# A helical minibinder against a TfoX family protein

The site on this TfoX family protein from Sphingobacteriaceae poses a problem of mixed chemistry. Methionines and phenylalanines lie among lysines and arginines, spread over strands and loops, so a binder has to cover greasy surface while accommodating the charges beside it.

Target sequence: MKRMYDLQMADRIRELLVDHEDVIEKMMFNGLCFMVDDKMLICVTNDDLLCRIGEASAAEELGKGTCRQMIMRGRASKHFVYVPIEAAAHEKDLKYWVGLCLNFNPQAESSKRNK

Starting binder, 94 residues: DEMIRMQVKIAIDNLEDIAKNYMSDDPELMEKYLKELEEVKSMELLEQVKKLKEIAEIFFEKLKDDYEVAEVVILGLLEIYDTLEKYIEELENQ

Predicted complex (target, then binder):
């Protein structure tokens, strides 16, 4: 049976978030999205992590060539980047990307209106 | 088809959430789409995918320029649309 996301990567992220309150898992963006405080934090697909890291971090990481810009129908996101799952194979690399997501999350807009 | 049916369920859930979160100030419109989304559940698969793509496009056009709508919601609608468009092609080529 085909999977919608990398199950092992999802478990690794779940373990990194074990001490965070209000973590909800929701299917979005063709994968499993981890929501913190009703805000999308990171999404796991079969091939990539979709990381919500904010404009400054996204511009910096894109300049390093460590990720890809999220472009949907010609609309480029300033806050989101795609990171290949193999680029987070080592725990230190996954912690780096999750850390960038967590640093931005307080500033992120909620997926629910006006909270 | 198993993957497509799973994606249909996910799309319905996500579109229902968007209707509830972003159309509640127009209750007649919100209830119209909640009813349409409920009706999709009983359609045949290709019809489901086509109807959901139509609804996603309508939501995108309505919300794309609304400054109170978070970027993540707009991007989610575009992802739903593109995914369903791909599945229509797959189903029609079977």

All structures and binding effects here are calculated, and only experiments could confirm them.

The starting binder engages mainly through two helices. Helix 1 runs past target M4, K26 and M27, while helix 4 faces target F29, N30, M70, M72, R73 and F80. Each mutant is built on and compared with the reference, the best design up to that point.

## Helix 1 and the start of helix 4

The first mutant combines Y to I at position 22 with E to R at position 71, and is predicted to be harmful. Binder Y22 hydrogen-bonds to the backbone of target S111 and lies against R113, while binder E71 rests on target S77. Neither replacement keeps a lasting contact, and the binder settles in a different position. Isoleucine lacks the tyrosine hydroxyl, and arginine adds positive charge near a basic surface, so either could be responsible. The starting design remains the reference.

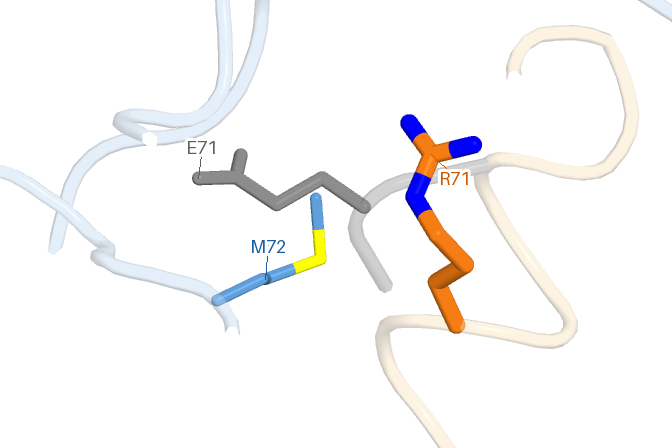
E to R at position 71 near target M72, with the old binder laid onto the new pose; close-ups show the old side chain in gray, the new one in orange and target residues in blue. The close-ups each come from a single predicted structure, whose polar contacts are dashed; some don't hold up in repeat predictions, and the text doesn't count them.

Pairing N to Y at position 14 with A to R at position 70 is predicted to be very harmful. In the reference, binder N14 hydrogen-bonds to the backbone of target M27, and binder A70 touches target E109 from the loop before helix 4. The mutant has no reliable binding arrangement, so its contacts cannot be read. Both side chains grow considerably, making crowding plausible, but their effects cannot be separated.

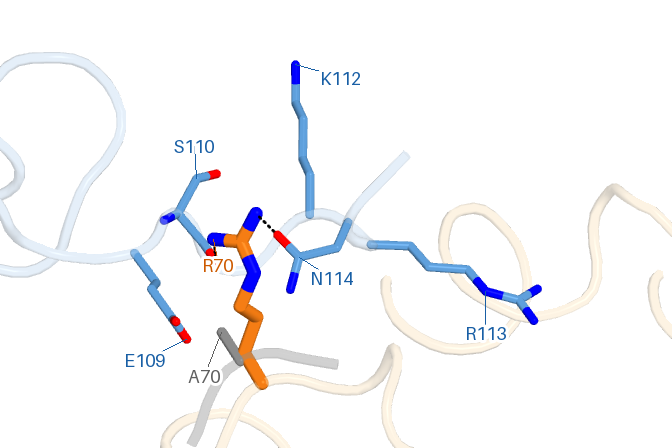
A to R at position 70, with target E109, S110, K112, R113 and N114.

On its own, N to R at position 14 is predicted to be harmless. The arginine gives up the hydrogen bond to target M27 and leans on M28 instead. Elsewhere, a salt bridge to target R113 disappears and one to R73 forms. The asparagine's backbone bond therefore seems replaceable, though the exchange brings no gain and is not kept.

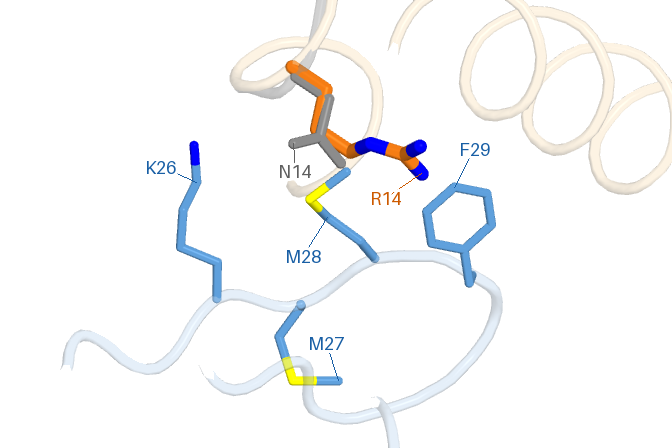
N to R at position 14, beside target K26, M27, M28 and F29.

## The middle of helix 4

For E to Q at position 2 together with L to E at position 75, the predicted effect is severely harmful. Binder E2 only contacts target M1, whereas binder L75 sits among target F29, M70, M72 and F80. No dependable complex emerges for the mutant. Placing a carboxylate in that nonpolar cluster is the likelier cause, although the pair does not isolate it.

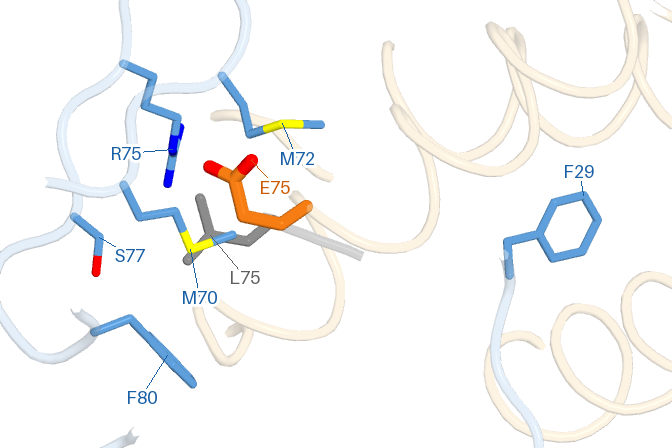
L to E at position 75, amid target F29, M70, M72, R75, S77 and F80.

Changing Y to V at position 81 is predicted to be harmless. The binder's tyrosine lies against target R73, and the short valine no longer holds on to the target. The binder repositions, with its E57 now forming a salt bridge to R73 and its L75 losing target F29 and M70. Gains may offset losses, and the reference stays.

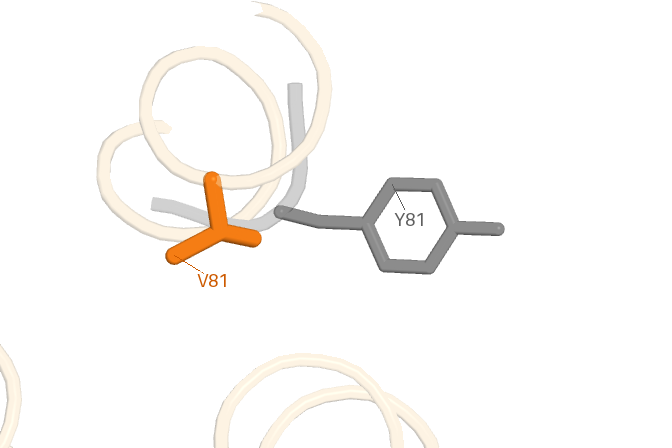
Y to V at position 81, with the old binder laid onto the new pose and no target residue close enough to draw.

A harmful effect is predicted for L to N at position 75. Of the leucine's partners on the target, asparagine keeps M70 but loses F29, M72 and F80. Binder Q7 and I10 pick up F29, evidently without making good the loss. An amide is close to leucine in size but needs hydrogen-bond partners, which suggests that this patch prefers nonpolar surface. Leucine stays.

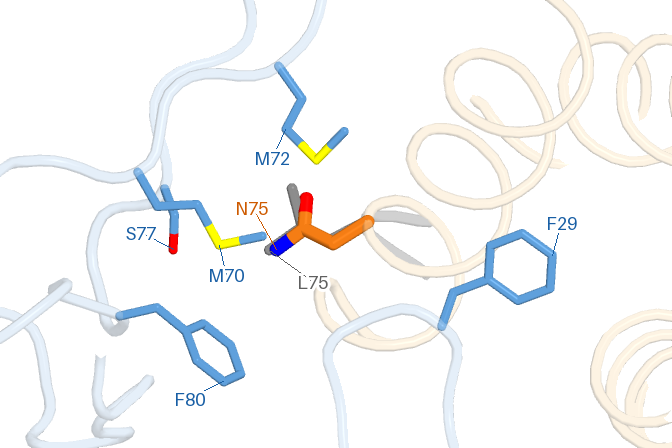
L to N at position 75, facing target F29, M70, M72, S77 and F80.

## Loops and the early turns of the helices

The mutation A to S at position 70 is predicted to be helpful. Alanine sits against target E109, while serine only grazes target R52, E109 and S110. The clearer changes are next door: binder E71 gains a hydrogen bond to target H79 and contact with F80, and binder V72 reaches target M40. A small polar residue may suit these polar surroundings and let the start of helix 4 seat better. This mutant becomes the reference.

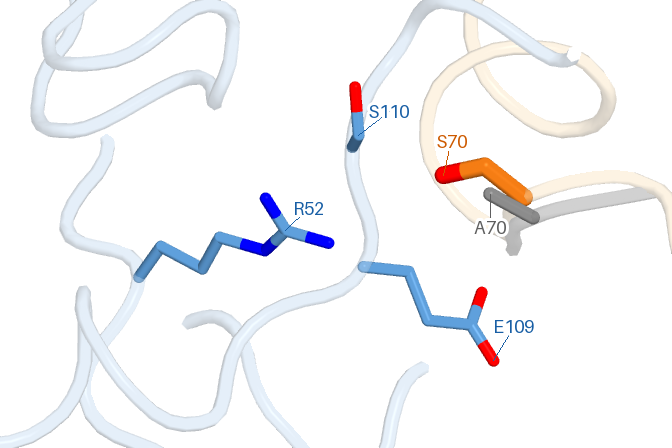
A to S at position 70, near target R52, E109 and S110.

At the binder's N terminus, D to N at position 1 is predicted to be harmless. Neither residue has a persistent target contact, so removing this charge probably matters little at the site. A distant contact between binder F60 and target R75 lapses without evident cost. The mutation is not retained.

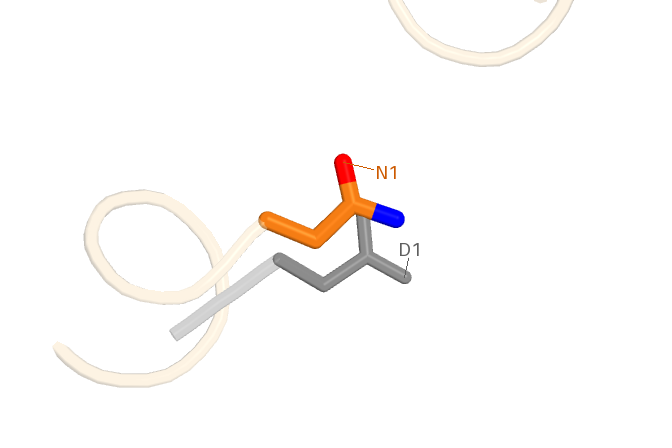
D to N at position 1, with no target residue near enough to show.

Substituting E to Y at position 71 is predicted to be strongly harmful. In this reference, the binder's glutamate hydrogen-bonds to target S77 and H79 and touches F80. Tyrosine keeps F80 and makes a backbone hydrogen bond to target E109, but the bonds to S77 and H79 are gone. Farther away, binder contacts with target R73 and R75 are also lost. The carboxylate appears to secure this loop in a way that a bulky ring cannot, and E71 is kept.

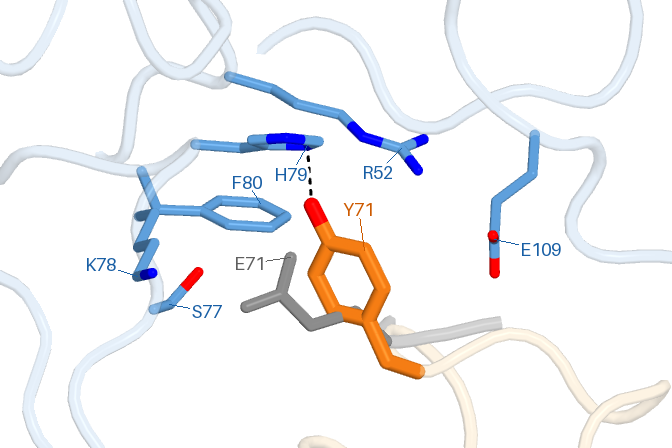
E to Y at position 71, with target R52, S77, K78, H79, F80 and E109.

Together, Q to Y at position 7 and E to S at position 44 are predicted to be harmless. Binder Y7 still touches target M4, but lies against N30 where glutamine made a hydrogen bond. Binder E79 and T83 also lose their bonds to N30, while position 44 stays out of the interface in both forms. Added packing, including binder I10 against target M4, may compensate. Neither mutation is carried forward.

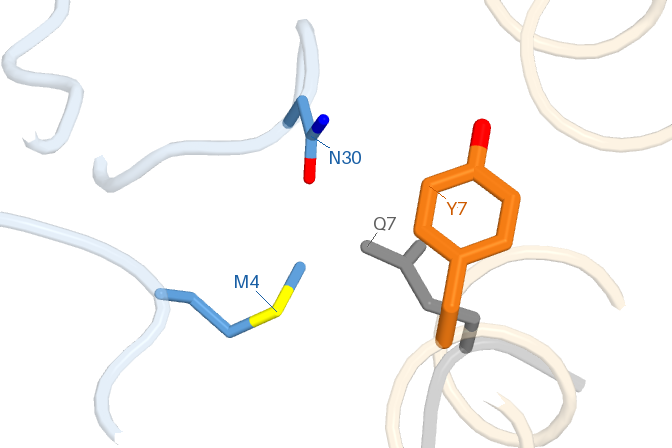
Q to Y at position 7, beside target M4 and N30.

Introducing V to E at position 72 is also harmless in the prediction. The binder's valine touches target F29 and M40. Glutamate keeps both, reaches M28 and S111, hydrogen-bonds to the M40 backbone and forms a salt bridge with R52. These polar partners may just repay the cost of taking a charge out of water. With no net gain from the extra contacts, valine stays.

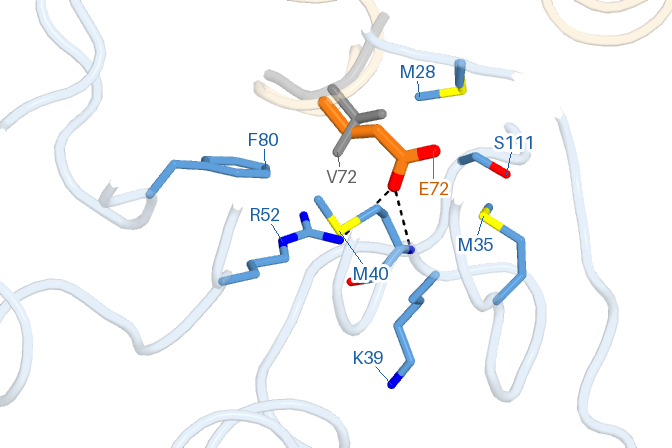
V to E at position 72, among target M28, M35, K39, M40, R52, F80 and S111.

## Around target F29 and the C-terminal tail

The double mutation E to D at position 68 and E to N at position 79 is predicted to be helpful. Binder position 68 only brushes the target's tail, at R113 and K115 before and at R113 and N114 after. Binder N79 keeps the glutamate's contacts with target F29 and M72 and its hydrogen bond to N30, while binder Q7 loses its own bond to N30. A neutral amide may be easier to bury beside those nonpolar residues, but the contacts do not account for the gain, and neither mutation is tested alone. Both enter the new reference.

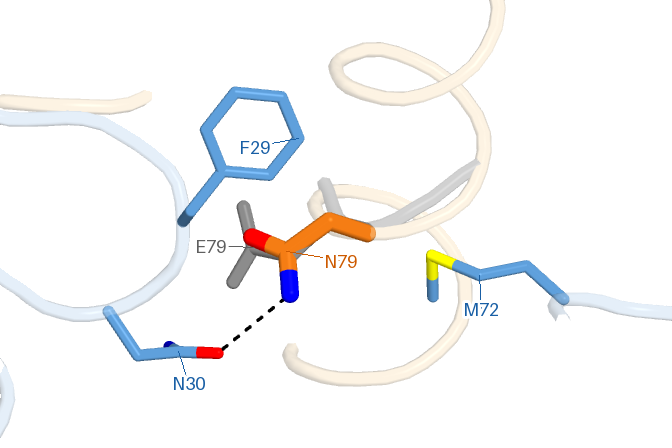
E to N at position 79, against target F29, N30 and M72.

Combining M to I at position 6 with N to E at position 21 is predicted to be harmless. The binder's isoleucine contacts target M4 just as methionine does. Where binder N21 only skims target R113, glutamate lies along K112 and R113 and hydrogen-bonds to the R113 backbone. Contacts with a chain end may be worth little because such segments tend to be mobile. The reference is unchanged.

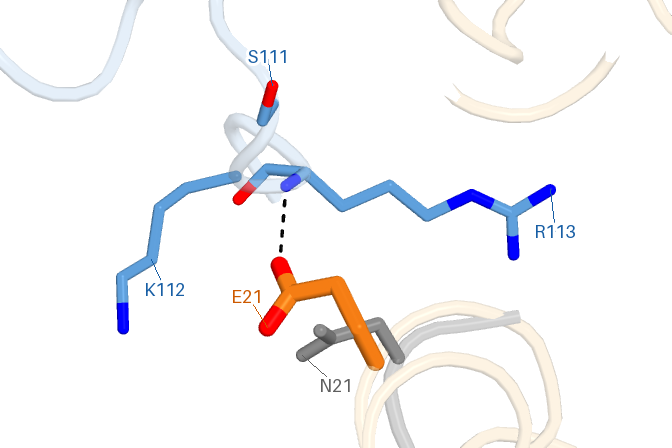
N to E at position 21, alongside target S111, K112 and R113.

Shortening L to V at position 75 is predicted to be very harmful. The binder's leucine here touches target F29, M70 and F80, whereas valine reaches only M70. The binder moves, and helix 1 loses its packing and hydrogen bond at target M27. Nonpolar character alone is apparently insufficient: valine is shorter, branches next to the backbone and is less suited to a helix. Leucine is retained.

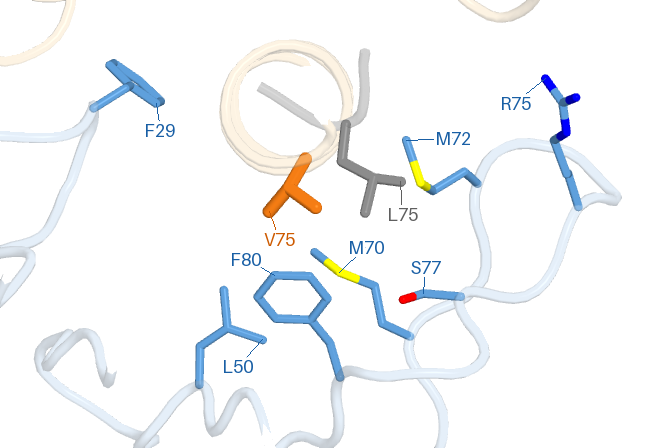
L to V at position 75, with target F29, L50, M70, M72, R75, S77 and F80.

## Helix 2 and the helix 4 face toward target M70 to S77

The prediction for Y to R at position 81 is harmless. In place of a ring lying against target R73, the binder now has a positive charge close to it. Repulsion might be expected, but flexible arginines can stay hydrated at the edge of an interface, which may explain the tolerance. It is not adopted.

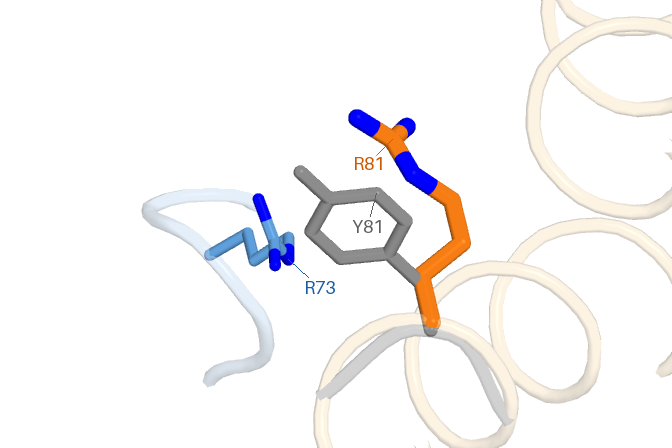
Y to R at position 81, next to target R73.

In helix 2, E to Q at position 31 is predicted to be harmless. This binder position makes no sustained contact with either side chain, so neutralizing it leaves the interface as it is. The reference stands.

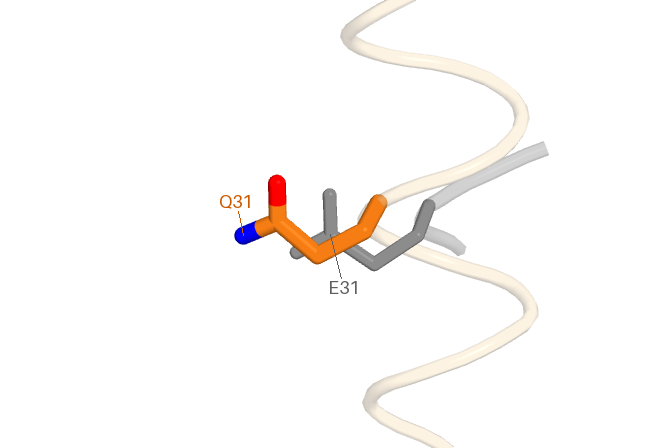
E to Q at position 31, with no target residue within drawing range.

Enlarging L to Y at position 75 is predicted to be harmless. The tyrosine keeps target F29 and M70, gives up F80, extends to M72, R75 and S77, and hydrogen-bonds to the S77 backbone. Binder E71 trades its bond to target S77 for a salt bridge with R52. Unlike asparagine or valine, the ring seems to offer both reach and nonpolar surface, with a partner for its polar tip. It only matches leucine, which stays.

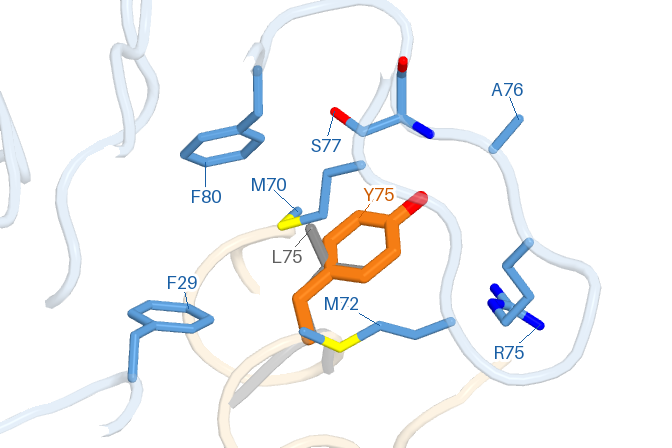
L to Y at position 75, amid target F29, M70, M72, R75, A76, S77 and F80.

Changing Y to Q at position 81 is predicted to be helpful. The binder's glutamine lies against target R73 as tyrosine does, and no other contact changes. A flexible, neutral side chain may suit this spot, staying in touch where valine does not and avoiding arginine's like charge, but the contacts leave the gain unexplained. This mutant becomes the reference.

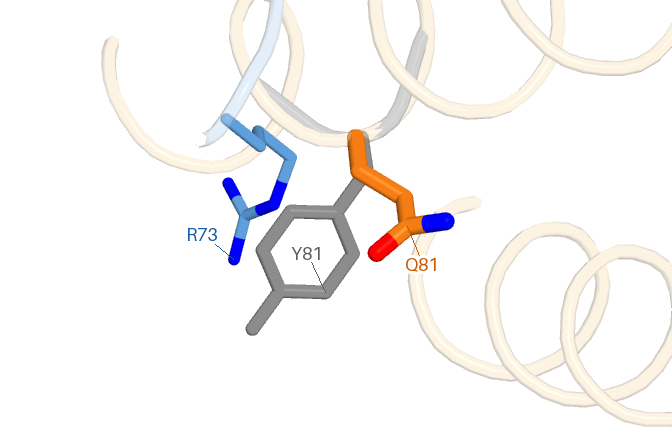
Y to Q at position 81, beside target R73.

## The resulting interface

That last reference is the best design overall. It carries E to D at position 68, A to S at position 70, E to N at position 79 and Y to Q at position 81. It is predicted to be a large improvement on the start, with a confidently modelled interface.

Final binder: DEMIRMQVKIAIDNLEDIAKNYMSDDPELMEKYLKELEEVKSMELLEQVKKLKEIAEIFFEKLKDDYDVSEVVILGLLNIQDTLEKYIEELENQ

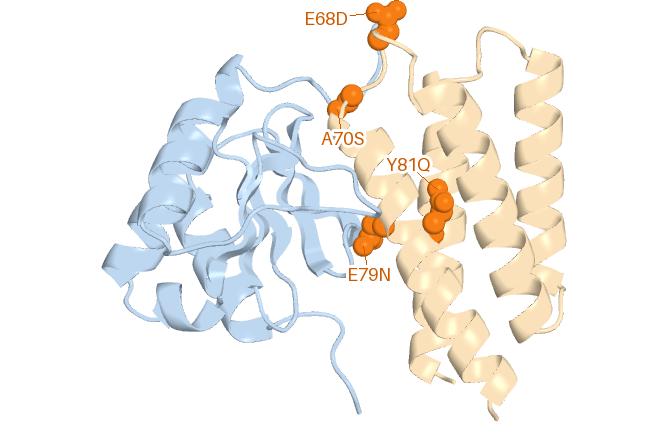
The whole final complex, with the target in pale blue, the binder in pale orange and side chains that differ from the start as orange spheres.

## What this target wants

The predictions favor a binder anchored by helix 4. Binder position 75 needs a nonpolar side chain long enough to span target F29, M70, M72 and F80; leucine serves, and tyrosine is tolerated. Position 71 favors glutamate, bonded to target S77 and H79, with a small serine before it. Position 72 accepts valine against target F29 and M40, or a glutamate that pairs with R52.

Farther along the helix, the favored design has neutral amides at binder positions 79 and 81, though N79 is supported only together with D68. Binder N79 and T83 hydrogen-bond to target N30, and binder D82 and E85 pair with target R73. Helix 1 adds nonpolar contacts with target M4 and M27, a salt bridge from D17 to target K26, and a bond from Y22 to the target S111 backbone. Its positions 6, 7, 14 and 21 appear more permissive.

The predictions argue against a short or small polar residue at binder position 75 and against tyrosine at 71. Glutamate at 75, arginine at 70 or 71, tyrosine at 14 and isoleucine at 22 are suspect, but appear only in double mutants. Extra contacts alone, or charge changes away from the site, bring no predicted gain.